Researcher: The target is a winged helix-turn-helix transcriptional regulator from Actinomycetes: MRVWQCEHVHPAAPSTYDDAAELLKALAHPLRLLLIHELADGPRCVHELVTTSGAAQPLVSQHLKVLRGARVVTSRRRAREVVYALADEHVIHIAADAVRHSQEEHP

The starting nanobody, numbered sequentially along its chain, is: EVKLVESGGGLVQPGGSLRLSCAASGSNSNLEIMGWYRQTPGKQRDLVADILSTGDPDYGDSVKGRFTISRDNTKNTVYLQMNSLKPEDTAVYYCYGVGIFLKDYWGQGTQVTVSS

This is the structural model for those sequences.
Amino acid sequence: MRVWQCEHVHPAAPSTYDDAAELLKALAHPLRLLLIHELADGPRCVHELVTTSGAAQPLVSQHLKVLRGARVVTSRRRAREVVYALADEHVIHIAADAVRHSQEEHP
Amino acid sequence: EVKLVESGGGLVQPGGSLRLSCAASGSNSNLEIMGWYRQTPGKQRDLVADILSTGDPDYGDSVKGRFTISRDNTKNTVYLQMNSLKPEDTAVYYCYGVGIFLKDYWGQGTQVTVSS
């Protein structure tokens, strides 16, 4: 029984939740959710994402860097441009469900 | 699994033309990007051209204006029309495809030789 001792170190959360939390933190921005939505239909160049999001290119690029650092997106160089894509289908479902949930009426 | 099959390579004189074809087959053969890389001995593979499923092409500087890439999404096939060929275009040409999550698929390559 460990409940009565101040020197007890509480068990750290399992490392599997650390990675999931970092993923969710990377999704926690309206523009990043929009970019994920735009990428759900396939790879897009930065200029395409600028056009569809309506955000300035430096801001789009900044958020793509956040998503790439969290491994939510990957990138590939074409001859003159870089294309971005989602890393897998799981992020599509997570982001879509978060948006859908937020738009539901809650008792 | 996606399989890519190239055709159309061969020997041609300088100034001549060739048309390469590459058909994708198998599960998930609807590729978002299709295109061509080429490699000469001792060098890295260089992007020649690619084309998005939307029909948006992109070209390497050394081939722009001479090569035309196109695709037929109903046949999952990409084409490379190579005009005004030069000896410098001699290489093994690899078809490649890229899925929605940027997974790469490669053909076995076809030799193109531009020589008298």

Modeller: Every structure and binding outcome here is a computational prediction rather than a measurement.

Researcher: The first mutant changes the binder's E to Y at position 32, in CDR1, and I to R at position 100, in CDR3. The old residues touch target P43 and G42, respectively. Is it an upgrade?

Modeller: Yes, a large predicted upgrade, and it becomes the current lead. Y32 lies against target P43, R44, E48 and V83, hydrogen bonding to E48 and the C45 backbone. R100 bonds to the target's A40 backbone. The tyrosine probably helps by combining a broad ring with a polar tip, though either mutation could contribute.

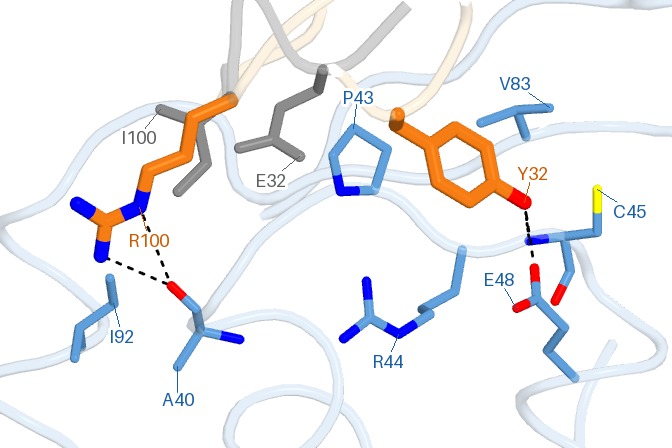
E to Y at position 32 and I to R at position 100 near target A40, P43 and E48, with old side chains gray, new ones orange and target residues blue. Throughout, dashed lines are the polar contacts of just the one model drawn; a bond that most other predictions lack is treated as absent in the text.

Researcher: Take Y to N at position 32 and L to I at position 102, in CDR3. L102 touches target P43, T74, S75 and A85, and its backbone bonds to R76. Is binding better, worse or the same?

Modeller: Far worse, by prediction. N32 keeps target P43 and bonds to the D41 backbone, but loses the tyrosine's other partners. I102 loses target P43, T74 and the backbone bond. Asparagine seems too short to replace the ring.

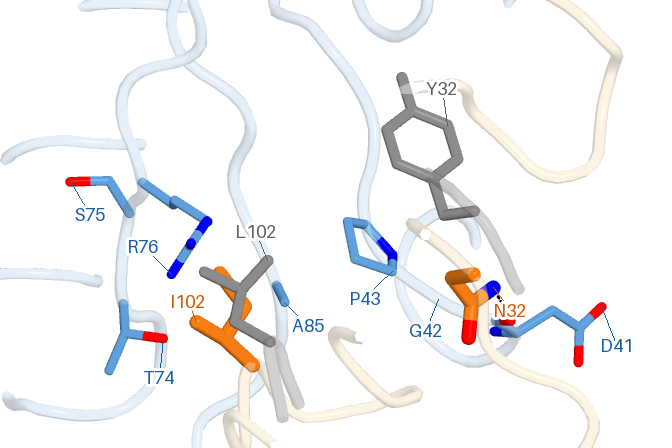
Y to N at position 32 and L to I at position 102, near target D41, P43 and R76.

Researcher: In CDR3, consider F to Y at position 101 and K to D at position 103. F101 rests along target L86 through E89, while K103 has no steady partner. Does this retain, exceed or fall short of the current lead's binding?

Modeller: It falls far short in the prediction. Y101 keeps only target A87 and D88, D103 finds no partner, and binder Y32 loses its hydrogen bonds. The added hydroxyl may fit poorly, though the charge reversal could also matter.

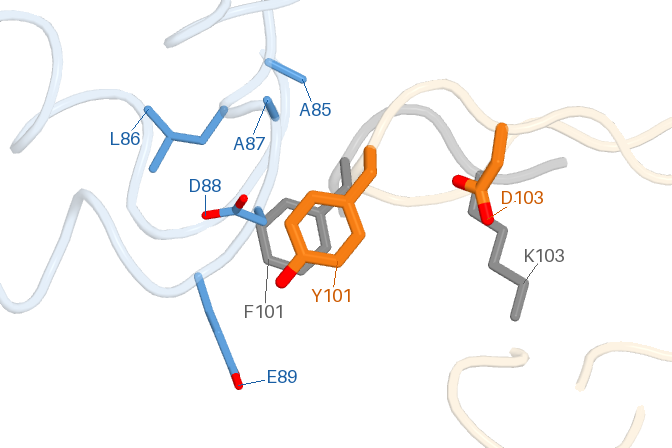
F to Y at position 101 and K to D at position 103, with target L86 through E89.

Researcher: Rate this as positive, negative or null for affinity: Y to F at position 32, L to N at position 52 and F to W at position 101. L52, in CDR2, leans on target R78, and the two rings have the contacts already described.

Modeller: Strongly negative, as modelled. F32 keeps only target P43 and V83, and N52 hardly reaches R78. W101 preserves the phenylalanine's contacts, so the missing hydroxyl and leucine are likelier causes.

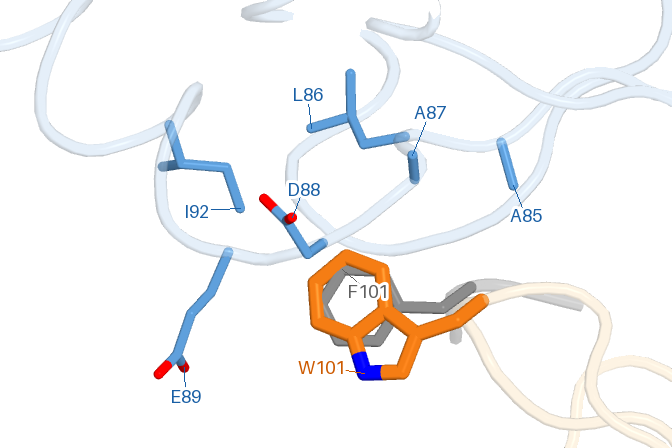
F to W at position 101, beside target L86 through E89 and I92.

Researcher: Is G to S at position 99 with D to W at position 104 an upgrade? Both are in CDR3, where G99 grazes target P43 and D104 forms a salt bridge with target R76.

Modeller: No, a large predicted downgrade, with no reliable placement of the binder. Replacing the acid with a bulky neutral ring plausibly hurts, as might losing glycine's flexibility.

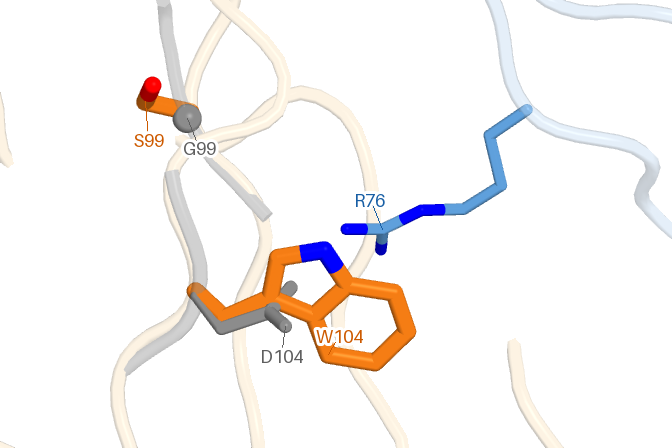
G to S at position 99 and D to W at position 104, laid onto the earlier design's pose near target R76.

Researcher: Y to E at position 32 restores the original residue at the target's P43 and E48 patch. It comes with P to A at position 57, a CDR2 residue just brushing target R78. Better, worse or the same?

Modeller: Predicted binding is far worse. The binder shifts, E32 touches only target P43, and A57 stays peripheral. Binder R100 is still present, which suggests that the tyrosine matters to the earlier gain.

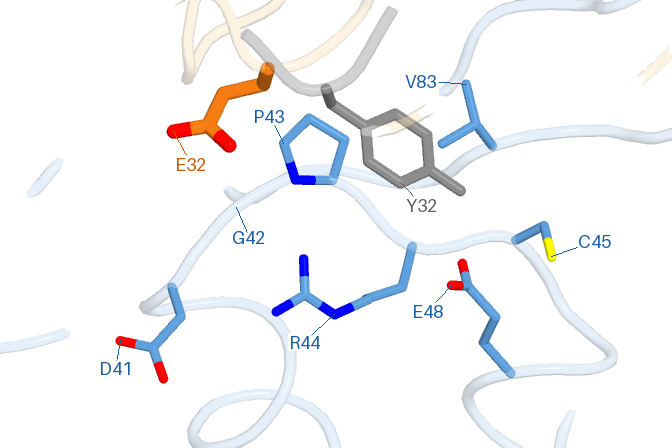
Y to E at position 32, near target P43, C45 and E48.

Researcher: Consider I to T at position 51, L to Y at position 52 and L to Y at position 102. In CDR2, I51 skims target R78 and L52 rests against it, while L102 meets target P43 and the strands around T74 and A85. Does this retain, exceed or fall short?

Modeller: It is predicted to fall far short. Yet Y52 hydrogen bonds to target R78 and E81, and Y102 spreads across the strands, bonding to the target's V83 backbone. Binder D58 and V98 lose some packing, but the contacts do not explain so large a drop.

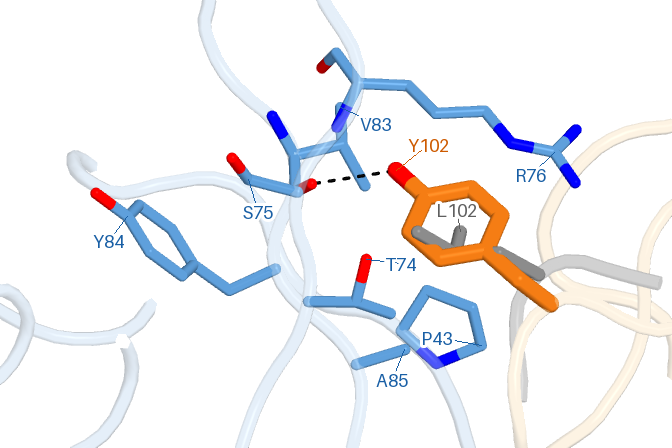
L to Y at position 102, near target T74, R76, V83 and A85.

Researcher: Rate F to K at position 101 with L to W at position 102, replacing the residues that cover target L86 through E89 and the neighboring strands.

Modeller: Strongly negative for predicted affinity. W102 hydrogen bonds to target T74, but K101 has no stable contact, the pose moves and binder Y32 loses its hydrogen bonds. Lysine probably cannot replace the ring's flat, nonpolar surface.

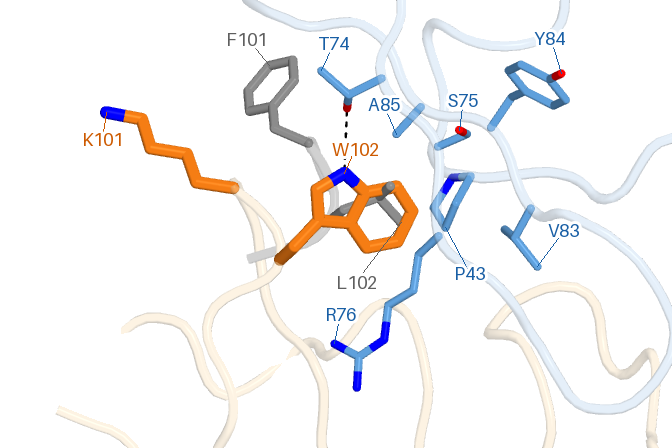
F to K at position 101 and L to W at position 102, with target T74, R76 and A85.

Researcher: Another mutant has I to Q at position 51, Y to E at position 96 and D to E at position 104. I51 skims target R78, Y96 in CDR3 has no steady contact, and D104 pairs with target R76. An upgrade?

Modeller: Yes, a predicted upgrade, and all three mutations enter the current lead. E96 and E104 both form salt bridges with target R76, while Q51 stays marginal. Binder V98 loses its packing there and L102 its backbone bond. A second acid at the positive arginine likely outweighs those losses, though no mutation is isolated.

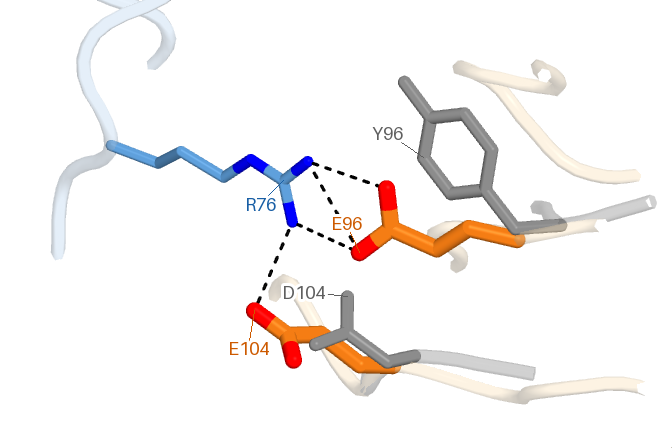
Y to E at position 96 and D to E at position 104, beside target R76.

Researcher: Now pair Y to E at position 32, at the target's P43 patch, with D to S at position 56, in CDR2. D56 holds target R78 by a salt bridge and a backbone bond, but sits near the like-charged E81. Better, worse or the same?

Modeller: Worse, as computed. E32 keeps only target P43, and S56 only the backbone bond. Any relief from repulsion apparently fails to repay the lost ring and salt bridge.

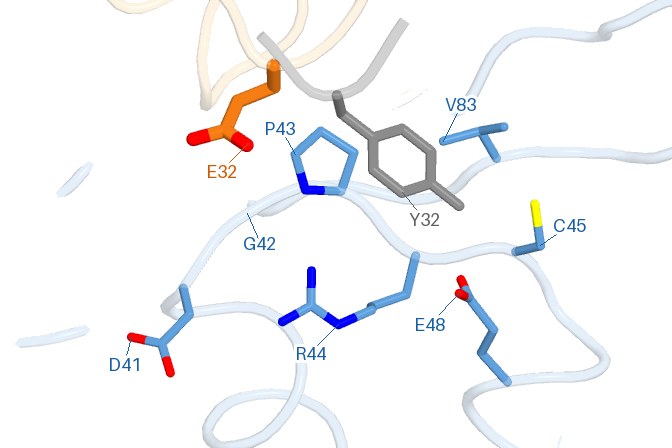
Y to E at position 32, with target P43, R44, E48 and V83.

Researcher: Take P to A at position 57 and L to A at position 102. P57 brushes target R78, and L102 touches target P43, T74, S75 and A85. Does this retain, exceed or fall short?

Modeller: It exceeds the current lead in predicted binding and replaces it. A102 only grazes target T74, A85 and L86. In CDR2, however, L52 gains target V83, T54 gains target E48, and D56 adds a salt bridge to target R80. A smaller side chain or a freer backbone may let that loop settle closer.

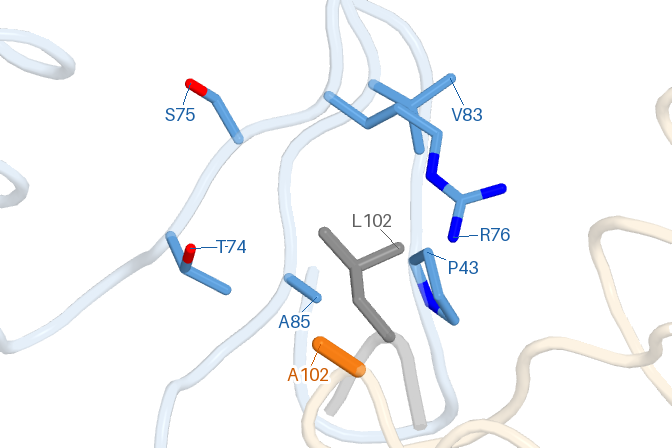
L to A at position 102, near target P43, T74 and A85.

Researcher: Rate Y to F at position 32 with E to D at position 104. Y32 hydrogen bonds to target C45 and E48, and E104 pairs with target R76.

Modeller: Strongly negative, the prediction says. F32 touches only target P43. D104 scarcely reaches target R76, although binder Y37 and D50 now engage it. Both the hydroxyl and glutamate's extra reach may matter in this lead.

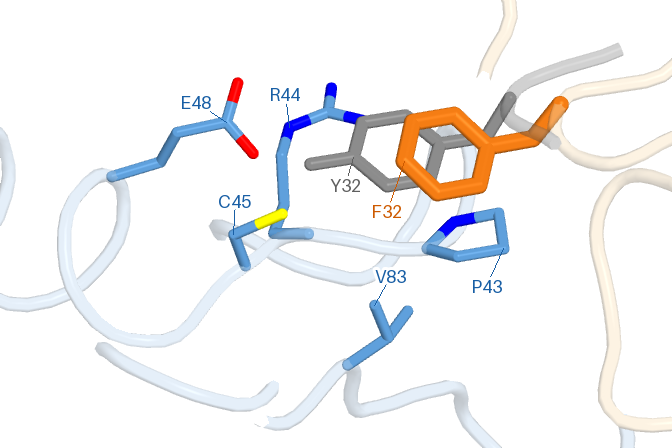
Y to F at position 32, near target P43, C45 and E48.

Researcher: Is I to V at position 33, G to I at position 99 and F to P at position 101 an upgrade? I33, in CDR1, lightly touches target R76 and V83, G99 grazes target P43, and F101 covers target L86 through E89 and I92.

Modeller: No, a large predicted downgrade, without a trustworthy pose. Removing the ring while restricting the backbone may disrupt CDR3.

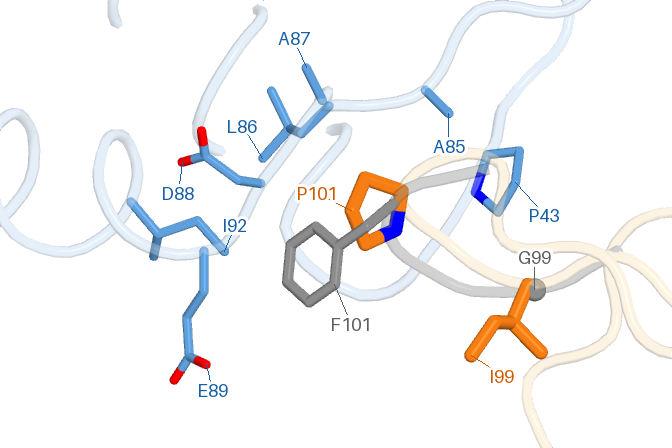
G to I at position 99 and F to P at position 101, laid onto the earlier design's pose near target P43, L86 and I92.

Researcher: What about L to D at position 52 with E to Y at position 104? L52 touches target R78 and V83, and E104 pairs with target R76. Better, worse or the same?

Modeller: Far worse in the prediction, and the complex is too uncertain to read contacts from. Losing a nonpolar contact and a salt bridge together is a plausible cause.

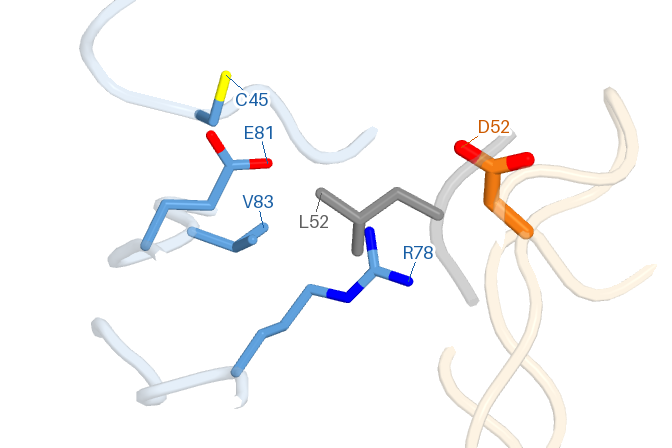
L to D at position 52, near target R78, E81 and V83.

Researcher: Consider Y to L at position 32, T to E at position 54 and E to S at position 104. Y32 and T54 both touch target E48, while E104 holds target R76. Does this retain, exceed or fall short?

Modeller: Its expected binding falls far short. L32 reaches only target G42 and P43, and neither E54 nor S104 has a lasting partner. Leucine cannot supply the hydroxyl's bonds, and target E48 may repel the new acid.

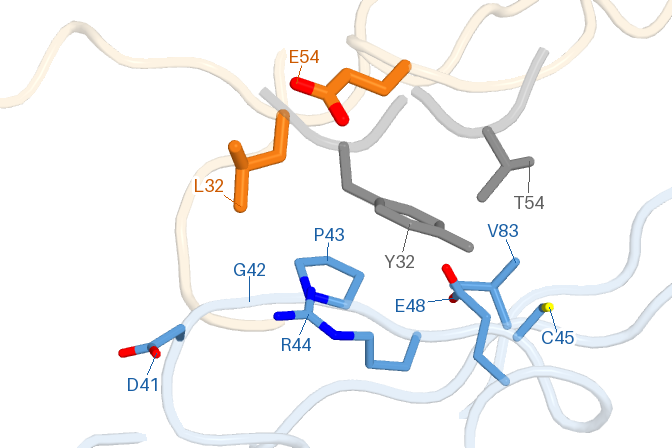
Y to L at position 32 and T to E at position 54, near target G42, P43 and E48.

Researcher: Rate I to L at position 33 with L to P at position 52. I33 skims target R76 and V83, and L52 rests on target R78 and V83.

Modeller: Strongly negative, as modelled. Both new residues touch target R78, but P52 misses V83, and binder Y32 loses some packing and its bond to target C45. Proline may distort CDR2 and unsettle the nearby tyrosine.

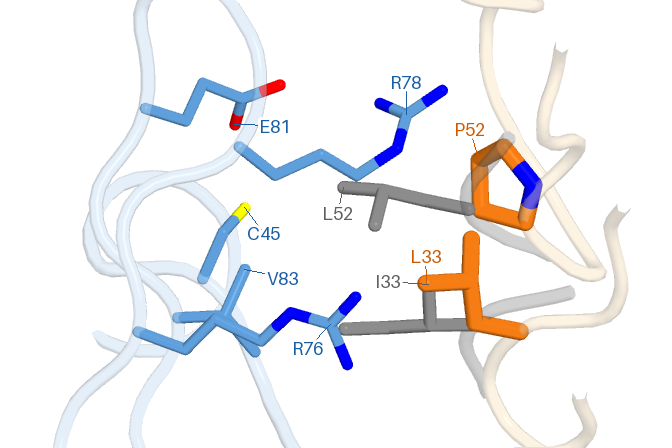
I to L at position 33 and L to P at position 52, near target R76, R78 and V83.

Researcher: Is L to Q at position 52 with R to S at position 100 an upgrade? L52 meets target R78 and V83, while R100 touches target D41 and bonds to the A40 backbone.

Modeller: No, a large predicted downgrade, with no dependable binding arrangement. Serine probably cannot span the distance to target A40, and glutamine may suit target V83 less than leucine does.

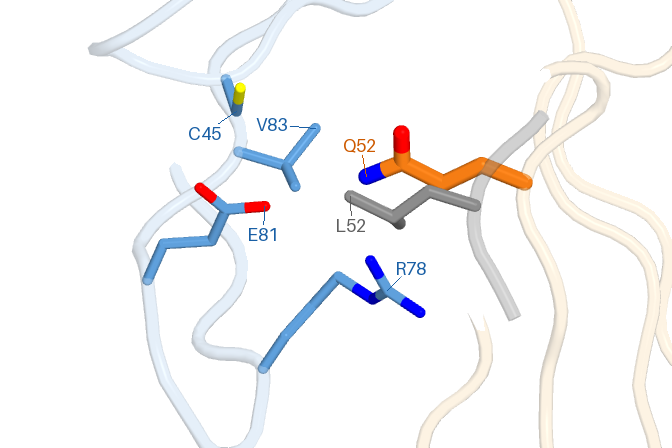
L to Q at position 52, near target R78 and V83.

Researcher: Take D to N at position 56 and F to K at position 101. D56 forms salt bridges with target R78 and R80, and F101 covers target L86 through E89 and I92. Better, worse or the same?

Modeller: Far worse, by prediction. In a shifted pose, N56 hydrogen bonds to target E48 and R78, K101 merely brushes target A87, and binder Y32 loses its hydrogen bonds. Lysine seems a poor substitute for the ring even beside acidic residues, and the lost salt bridges may add to the cost.

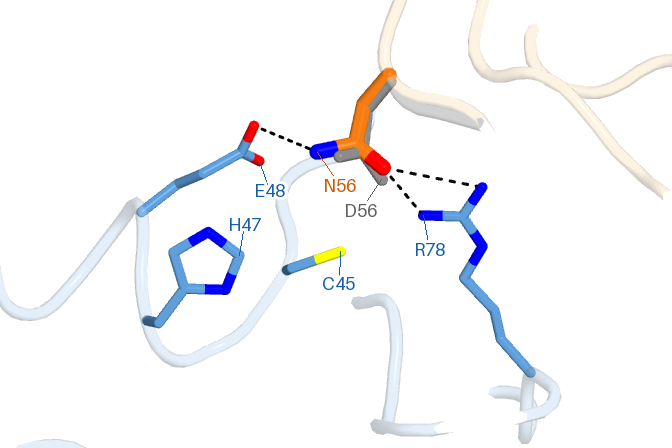
D to N at position 56 near target E48 and R78, with the old binder laid onto the new pose.

Researcher: Which design is best overall?

Modeller: The current lead, carrying Y32, Q51, A57, E96, R100, A102 and E104. It has a confidently modelled interface and far better predicted binding than the start: EVKLVESGGGLVQPGGSLRLSCAASGSNSNLYIMGWYRQTPGKQRDLVADQLSTGDADYGDSVKGRFTISRDNTKNTVYLQMNSLKPEDTAVYYCEGVGRFAKEYWGQGTQVTVSS

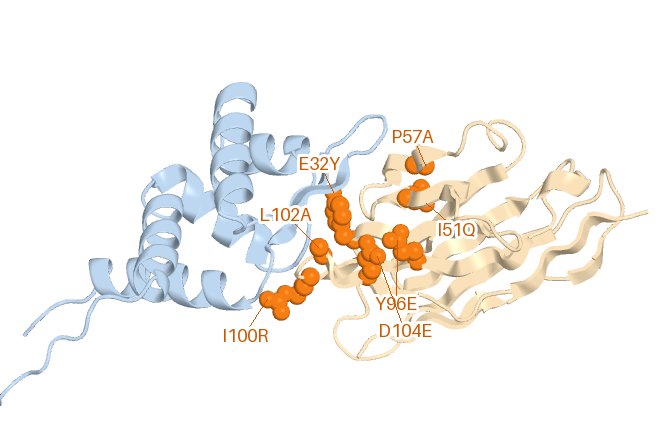
The whole final complex, with the target pale blue, the binder pale orange and side chains that differ from the start as orange spheres.

Researcher: What does this target want from a binder?

Modeller: The predictions favor two aromatic anchors, with acids facing the target's arginines. Binder Y32 covers the target's P43 patch and bonds to C45 and E48, while binder F101 covers target L86 through E89 and I92. Binder E96 and E104 pair with target R76, and binder D50 and D56 with target R78, the latter acid also reaching R80. Nonpolar L52 against target R78 and V83, and long R100 reaching target A40, support these contacts. Alanine suffices at binder position 102.

The predictions disfavor replacing either anchor, even with a similar ring, putting polar residues or proline at position 52, and removing the acid at 56 or 104. Mutants with larger residues at 99 or aromatics at 102 also fare poorly. Because the mutations come in groups, each single-position preference remains an inference.